Mutations in a nanobody designed against a Bacillota type I restriction modification DNA specificity domain-containing protein

The target was a type I restriction modification DNA specificity domain-containing protein from Bacillota, or possibly one domain of it.

Target sequence: MKMIKLCDLASYINGYAFKPEDRGDVGLPIIRIQDLTGNAHDLGFYNGEYPPKIEINNGDVLISWSASLGVYVWNRGKALLNQHIFKVVFDKEHIDKNYFVYALMCKLSEMKTKNSWCNYETYYKKRL

Starting nanobody, numbered sequentially: QVQLQESGGGLVQAGGSLRLSCAVSGITYPLEFKYWYRQAPGKQRELVAIINIARLPMYADSAKGRFTISRDNTKNTVYLQMDNLKPEDTAVYYCNAADDDVDYWGQGTQVTVSS

This is the structural model for those sequences.
């Protein structure tokens, strides 16, 4: 196992800054932090053009950048990612997705107290 | 009415530094998220950095190691310290203050880096 900084393990794709008028009744669901935490009471939909990078599918790892900082494995079908949520793309290092999620969850409290994302290191399990 | 006012832009030589500020008025509480975005001529607006209310930052790859985002919640202000500036950093820089349901944008400040 090797130690590597979290920001060097993967790319983190910020969601799209949807405007209030973008939220309608037709198209793909827009996923906000409140939709991940289960606190939302209305889901918005978008039926327009969007950058392909903000599309999420089952198995995608998401990080909500709120002060409570959350890690999620998406499982509710094709959707569009709102601003403040990052999709993790494993394009820098070959790492086991489940290990990444576990390792990040173990570091969340330390990250909050240190106010530093890129300085945290974790061991990673190389996927072959 | 919520207003964002950027300041600190200007002309600087390559290798130089600038500090951008963005003050939020019209509300008495800080919103959860503060962003810096930038837009160069002929390009799409792109993320530079985000900082949450707990002061945890994340940076775009182009900004890592050179730029530092910070916020002062009592002044409802966000900052971007830009060091070792390059001509490709030339853009209009926008601040954005937001939470899950609302967002507010500044009008932008020009940063020009000459070689």
């Amino acid at each position: 196992m090797k130690m590597i900084k979290l920001c060097d393990l993967a790319s983190y794709i910020n969601g799209y800054a949807f405007k209030p008028e973008d939220r309608g009744d037709v198209g793909l669901p827009i996923i906000r932090i409140q939709d991940l935490t289960g606190n939302a009471h209305d889901l918005g939909f978008y039926n327009g053009e969007y950058p392909p990078k903000i599309e999420i599918n089952n198995g995608d790892v998401l990080i909500s950048w709120s002060a409570s900082l959350g890690v999620y494995v998406w499982n509710r079908g094709k959707a569009l990612l709102n601003q403040h949520i990052f999709k993790v793309v494993f394009d820098k290092e070959h790492i086991d997705k489940n290990y990444f999620v576990y390792a990040l969850m173990c570091k969340l409290s330390e990250m909050k107290t240190k106010n530093s994302w890129c300085n945290y290191e974790t061991y990673y399990k190389k996927r072959l | 009415q919520v207003q964002l006012q950027e300041s600190g832009g200007g002309l600087v030589q390559a290798g130089g530094s600038l500090r951008l500020s963005c003050a939020v008025s019209g509300i008495t509480y800080p919103l959860e998220f503060k962003y810096w975005y930038r837009q160069a001529p002929g390009k799409q607006r792109e993320l530079v950095a985000i900082i949450n209310i707990a002061r945890l930052p994340m940076y775009a790859d182009s900004a890592k190691g050179r730029f530092t985002i910070s916020r002062d919640n009592t002044k409802n202000t966000v900052y971007l310290q830009m060091d070792n500036l390059k001509p490709e950093d030339t853009a209009v820089y926008y601040c954005n203050a937001a939470d899950d349901d609302v967002d507010y944008w500044g009008q932008g400040t020009q940063v020009t880096v000459s070689s």

All structures and binding outcomes here are predictions, with no affinity measurements behind them.

1. The first nanobody mutant combined N to S at position 52 (CDR2) with D to F at position 99 (CDR3). N52 had packed against target W65 and S66 and hydrogen-bonded to their backbone, while the D99 backbone had bonded to target H84. The modelled interface deteriorated sharply, leaving no reliable pose. Serine may be too short to replace asparagine here, although either mutation could have been responsible.

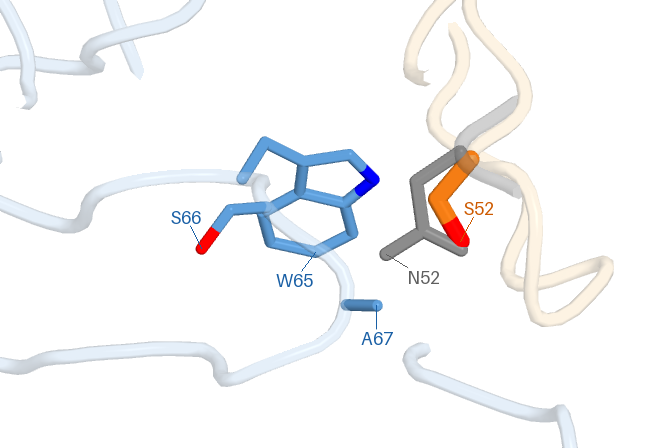
N to S at position 52, overlaid on the parent pose, with the old side chain gray, the new one orange and target W65, S66 and A67 blue. Here and below, any dashes link polar atoms that lie close in one sampled model; the text counts only contacts that most of the models share.

2. This mutant carried E to D at position 32 (CDR1), L to I at position 56 (CDR2) and D to I at position 103 (CDR3). E32 had contacted target S66 and A67, L56 had nestled among target W65, L69 and N115 to W117, and D103 had grazed target F18. A large deterioration followed. The nanobody's placement was uncertain, and the cause could not be assigned to any one mutation.

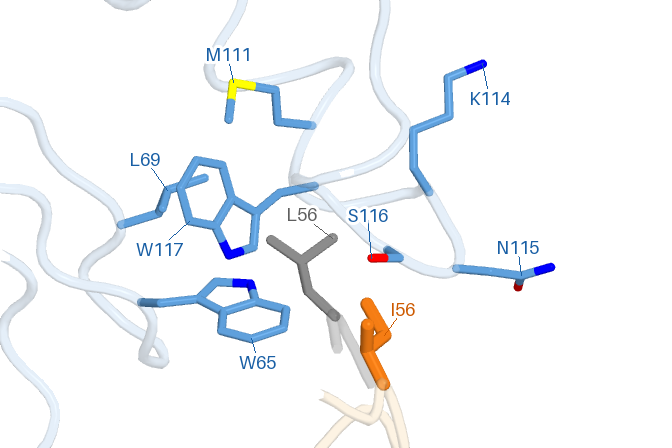
L to I at position 56, among target W65, L69, N115, S116 and W117.

3. D to S at position 100 altered a CDR3 residue that had packed against target R32, I33 and Q34, hydrogen-bonding to the I33 and Q34 backbone and the Q34 side chain. The modelled interface deteriorated greatly, and no dependable complex emerged. Short, neutral serine probably could not reproduce the carboxylate's bonds.

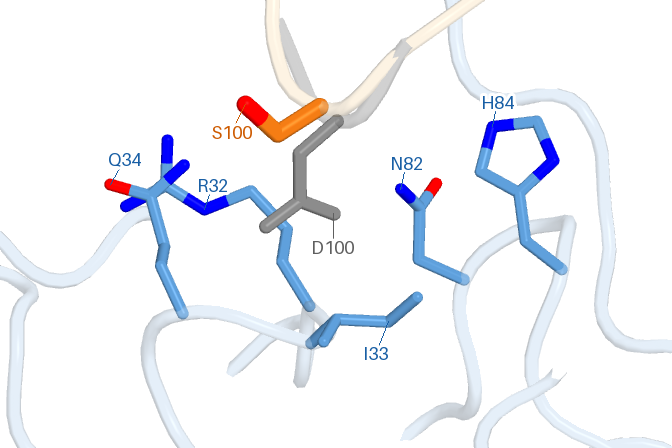
D to S at position 100, overlaid on the parent pose beside target R32, I33 and Q34.

4. F to P at position 33 replaced a CDR1 ring that had rested against target I33, W65, S66 and H84. The deterioration was severe, with no convincing docking arrangement. Proline likely removed aromatic packing and may also have distorted the backbone.

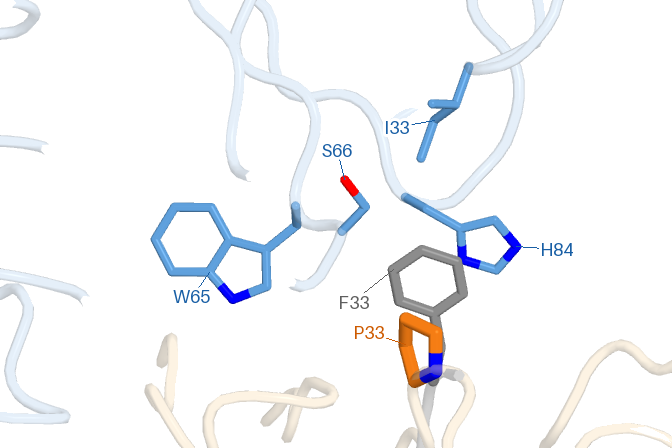
F to P at position 33, overlaid on the parent pose beside target I33, W65, S66 and H84.

5. Next came E to Y at position 32, where glutamate had lain against target S66 and hydrogen-bonded to the A67 backbone. The modelled interface deteriorated markedly, and the new contacts were uncertain. A bulky ring may be a poor substitute for a flexible hydrogen-bond acceptor here.

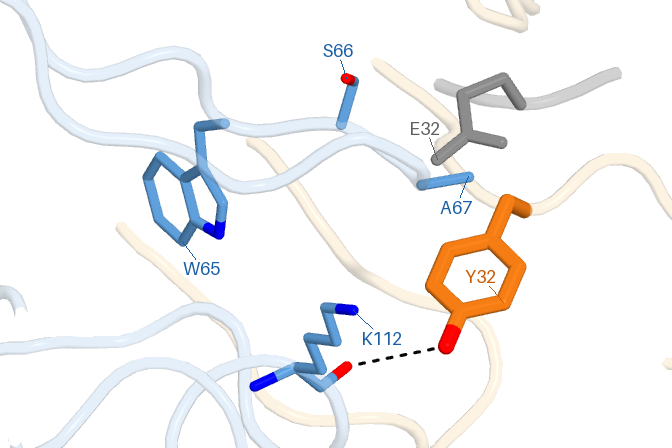
E to Y at position 32, near target W65, S66, A67 and K112.

6. F to L at position 33 put an aliphatic side chain where the ring had met target I33, W65, S66 and H84. The modelled interface deteriorated steeply and lacked a trustworthy pose. Together with the proline result, this suggested that the site favors the ring's size and flatness over hydrophobicity alone.

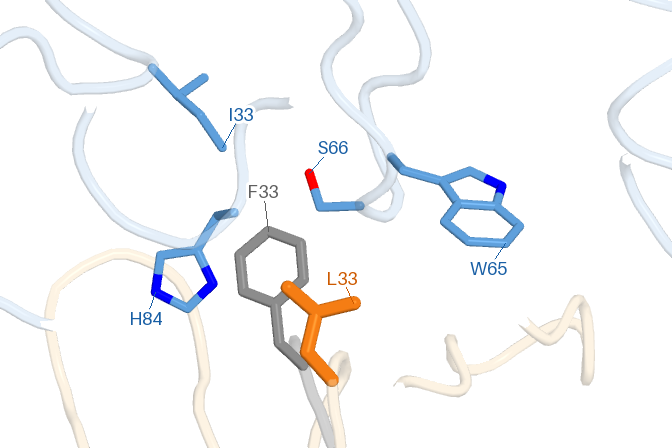
F to L at position 33, with target I33, W65, S66 and H84.

7. P to Y at position 57 changed a CDR2 residue that had only brushed target W65, N115 and W117. The modelled interface deteriorated, though less than in the preceding mutants. Tyrosine may have been too bulky, but without a reliable placement the contacts offered no explanation.

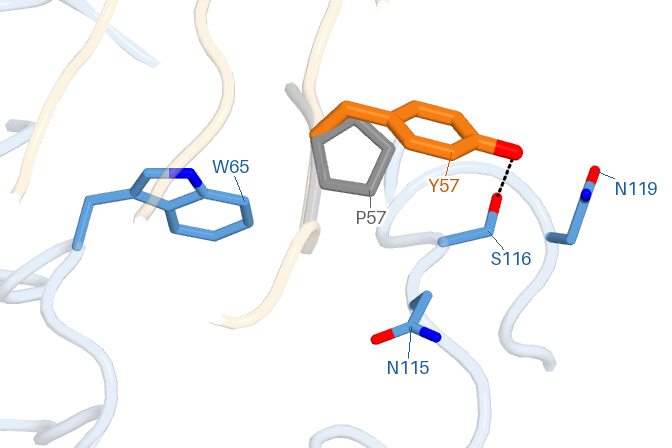
P to Y at position 57, near target W65, N115, S116 and N119.

8. N to Y at position 96 replaced the CDR3 amide that had hydrogen-bonded to target Q83. A large deterioration resulted, and the binding geometry was unresolved. The larger ring probably disrupted that bond or crowded its surroundings.

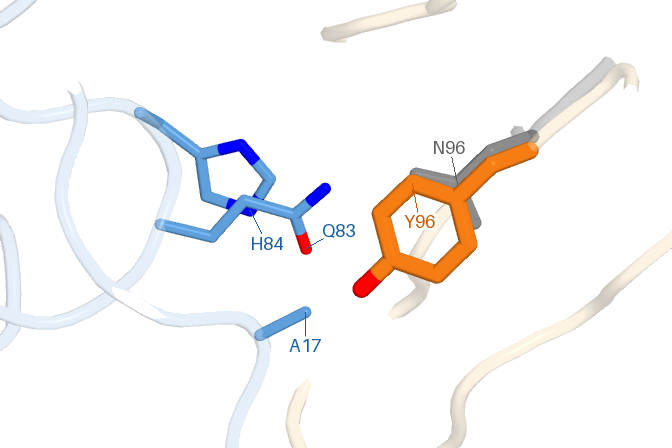
N to Y at position 96, overlaid on the parent pose beside target A17, Q83 and H84.

9. The parent sequence, still the starting nanobody, received R to E at position 55 and P to I at position 57 in CDR2, plus A to S at position 98 in CDR3. The old contacts had been marginal: R55 with target N115, P57 with W65, N115 and W117, and A98 with H84. The modelled interface improved, and this mutant became the parent sequence. E55 packed against target K114, while I57 lay against S116 and formed backbone-to-backbone hydrogen bonds with N115 and W117. S98 stayed peripheral, and N52 lost its packing on target S66. Glutamate plausibly suited the neighboring lysine, and isoleucine supplied the backbone NH that proline lacks. Tyrosine had offered that NH too, so side-chain shape or the accompanying mutations presumably mattered.

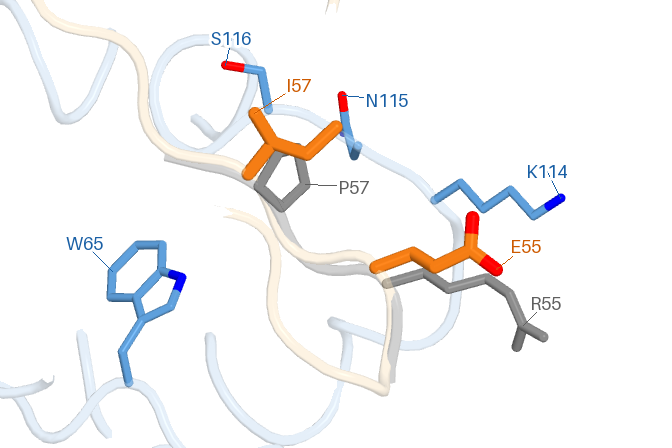
P to I at position 57 and R to E at position 55, with target W65, K114, N115 and S116.

10. D to N at position 103 neutralized a residue that had skimmed target F18, K19, P20 and Q83. An improvement followed, and the mutation was carried forward. N103 hydrogen-bonded to the target F18 backbone, probably because its amide can donate a hydrogen bond where aspartate cannot. Nearby, V102 packed against target P20, and the D100 and D101 backbones bonded to target N82 and R23, respectively, although D100 lost its packing on Q34.

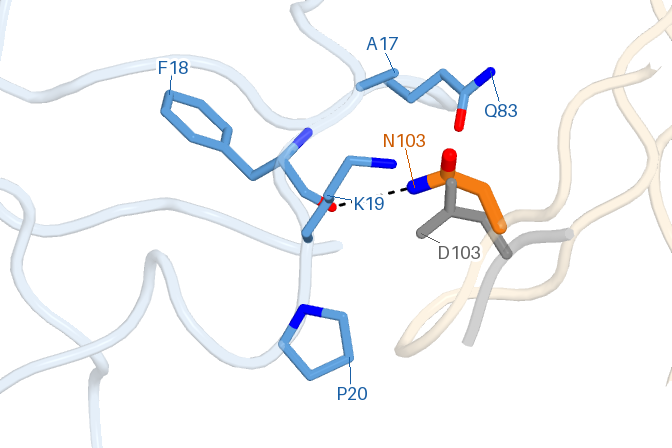
D to N at position 103, with target A17, F18, K19, P20 and Q83.

11. I to S at position 53 (CDR2) was paired with V to D at position 102 (CDR3). I53 had scarcely reached target A67, and V102 had rested on target P20. The modelled interface improved, and both mutations entered the parent sequence. D102 kept the P20 contact and added a salt bridge to target K19, while S53 remained marginal. E55 and N103 gained bonds to the target backbone at N115 and A17, respectively. The charge pairing was a plausible contributor, but neither mutation was tested alone.

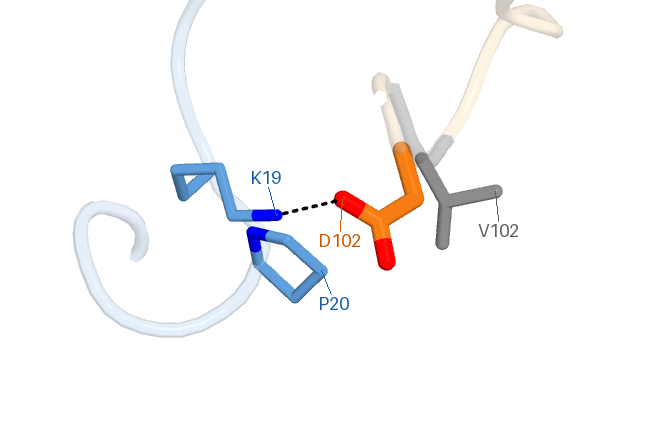
V to D at position 102, beside target K19 and P20.

12. This mutant combined D to N at position 100 with N to L at position 103. D100 had engaged target R32, I33, Q34 and N82, and N103 had bonded to target A17, F18 and K19. The modelled interface deteriorated drastically, with no credible pose. Leucine's inability to form side-chain hydrogen bonds, the lost charge at position 100, or both may have been responsible.

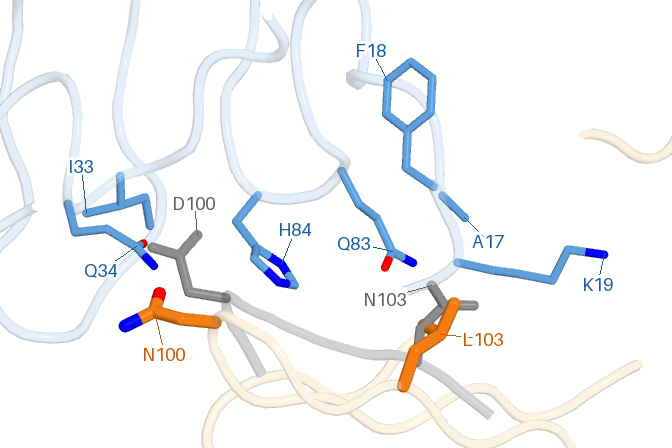
D to N at position 100 and N to L at position 103, near target A17, F18, K19, I33 and Q34.

13. F to L at position 33, I to S at position 50 (CDR2) and S to Q at position 53 were introduced together. F33 had packed against target W65, S66 and H84, I50 had covered target W65 and F86, and S53 had grazed target A67. The deterioration was large. L33 lost S66, S50 exchanged its packing for a hydrogen bond to W65, and Q53 stayed marginal. Despite some gains elsewhere, Y35, N52 and E55 lost hydrogen bonds to the target. Poorer coverage of the aromatic patch was a likely cause, consistent with mutant 6.

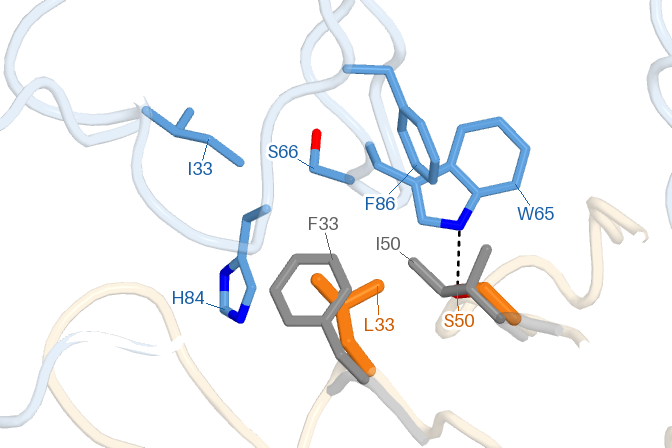
F to L at position 33 and I to S at position 50, with target I33, W65, S66, H84 and F86.

14. A to F at position 54 (CDR2) accompanied D to N at position 100. A54 had packed against target A67 and T113 and paired with the K114 backbone, while D100 had engaged target R32 to Q34 and N82. The modelled interface deteriorated heavily. F54 instead contacted target W65, S66 and A67, N100 merely brushed H84, and nanobody F33 and Y35 lost contacts, although I50 and L56 gained some. The bulky ring, the missing carboxylate or both may have shifted the nanobody.

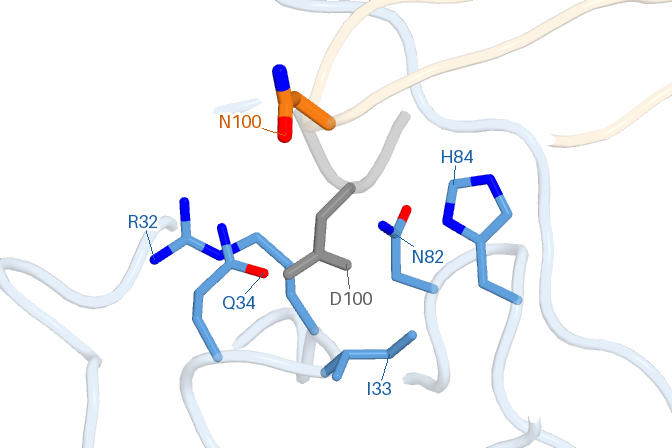
D to N at position 100, with target R32, I33, Q34, N82 and H84.

15. D to E at position 101 lengthened a CDR3 residue that had formed a salt bridge with target R32 and hydrogen bonds with R23 and Q34. The modelled interface was essentially unchanged, and the parent sequence was retained. E101 kept those contacts and added a salt bridge to R23, but D100 lost its backbone bond to target N82, perhaps offsetting the gain.

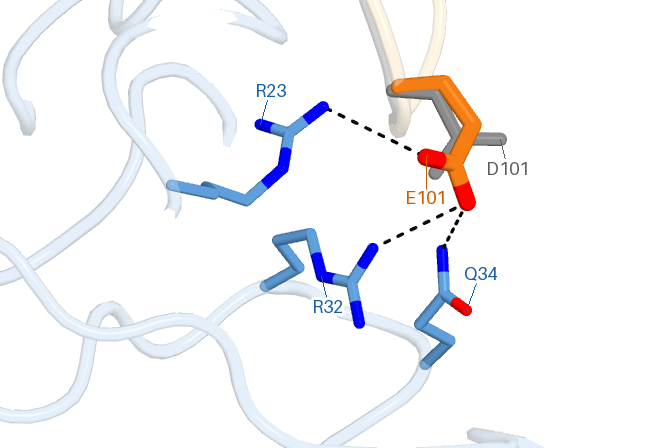
D to E at position 101, with target R23, R32 and Q34.

The best design was mutant 11, whose confidently modelled interface was greatly improved over the start. It carried the new residues S53, E55, I57, S98, D102 and N103.

Final sequence: QVQLQESGGGLVQAGGSLRLSCAVSGITYPLEFKYWYRQAPGKQRELVAIINSAELIMYADSAKGRFTISRDNTKNTVYLQMDNLKPEDTAVYYCNASDDDDNYWGQGTQVTVSS

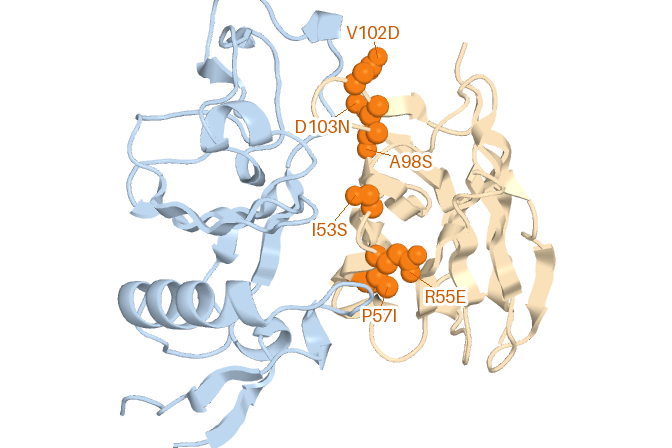
The final complex, with the target pale blue, the nanobody pale orange and side chains that differ from the start as orange spheres.

The predictions favor a binder that covers the target's W65, H84 and F86 patch with an aromatic ring at position 33 and hydrophobic side chains at 47, 50, 56 and 58, bordered by hydrogen bonds from its own Y35, Y37, N52 and N96. In CDR2, they favor backbone pairing with target K114, N115 and W117, achieved here with small A54, acidic E55 and aliphatic I57. In CDR3, they favor aspartate at 100 against target I33 and Q34, either acidic residue at 101 facing R32, an acid at 102 facing K19, and an amide donor at 103 for the A17 and F18 backbone. They disfavor leucine or proline at 33, tyrosine at 32, 57 or 96, and serine at 100. Asparagine at 100, serine at 50, phenylalanine at 54 and hydrophobic residues at 103 also appear unfavorable, although these were tested only alongside other mutations.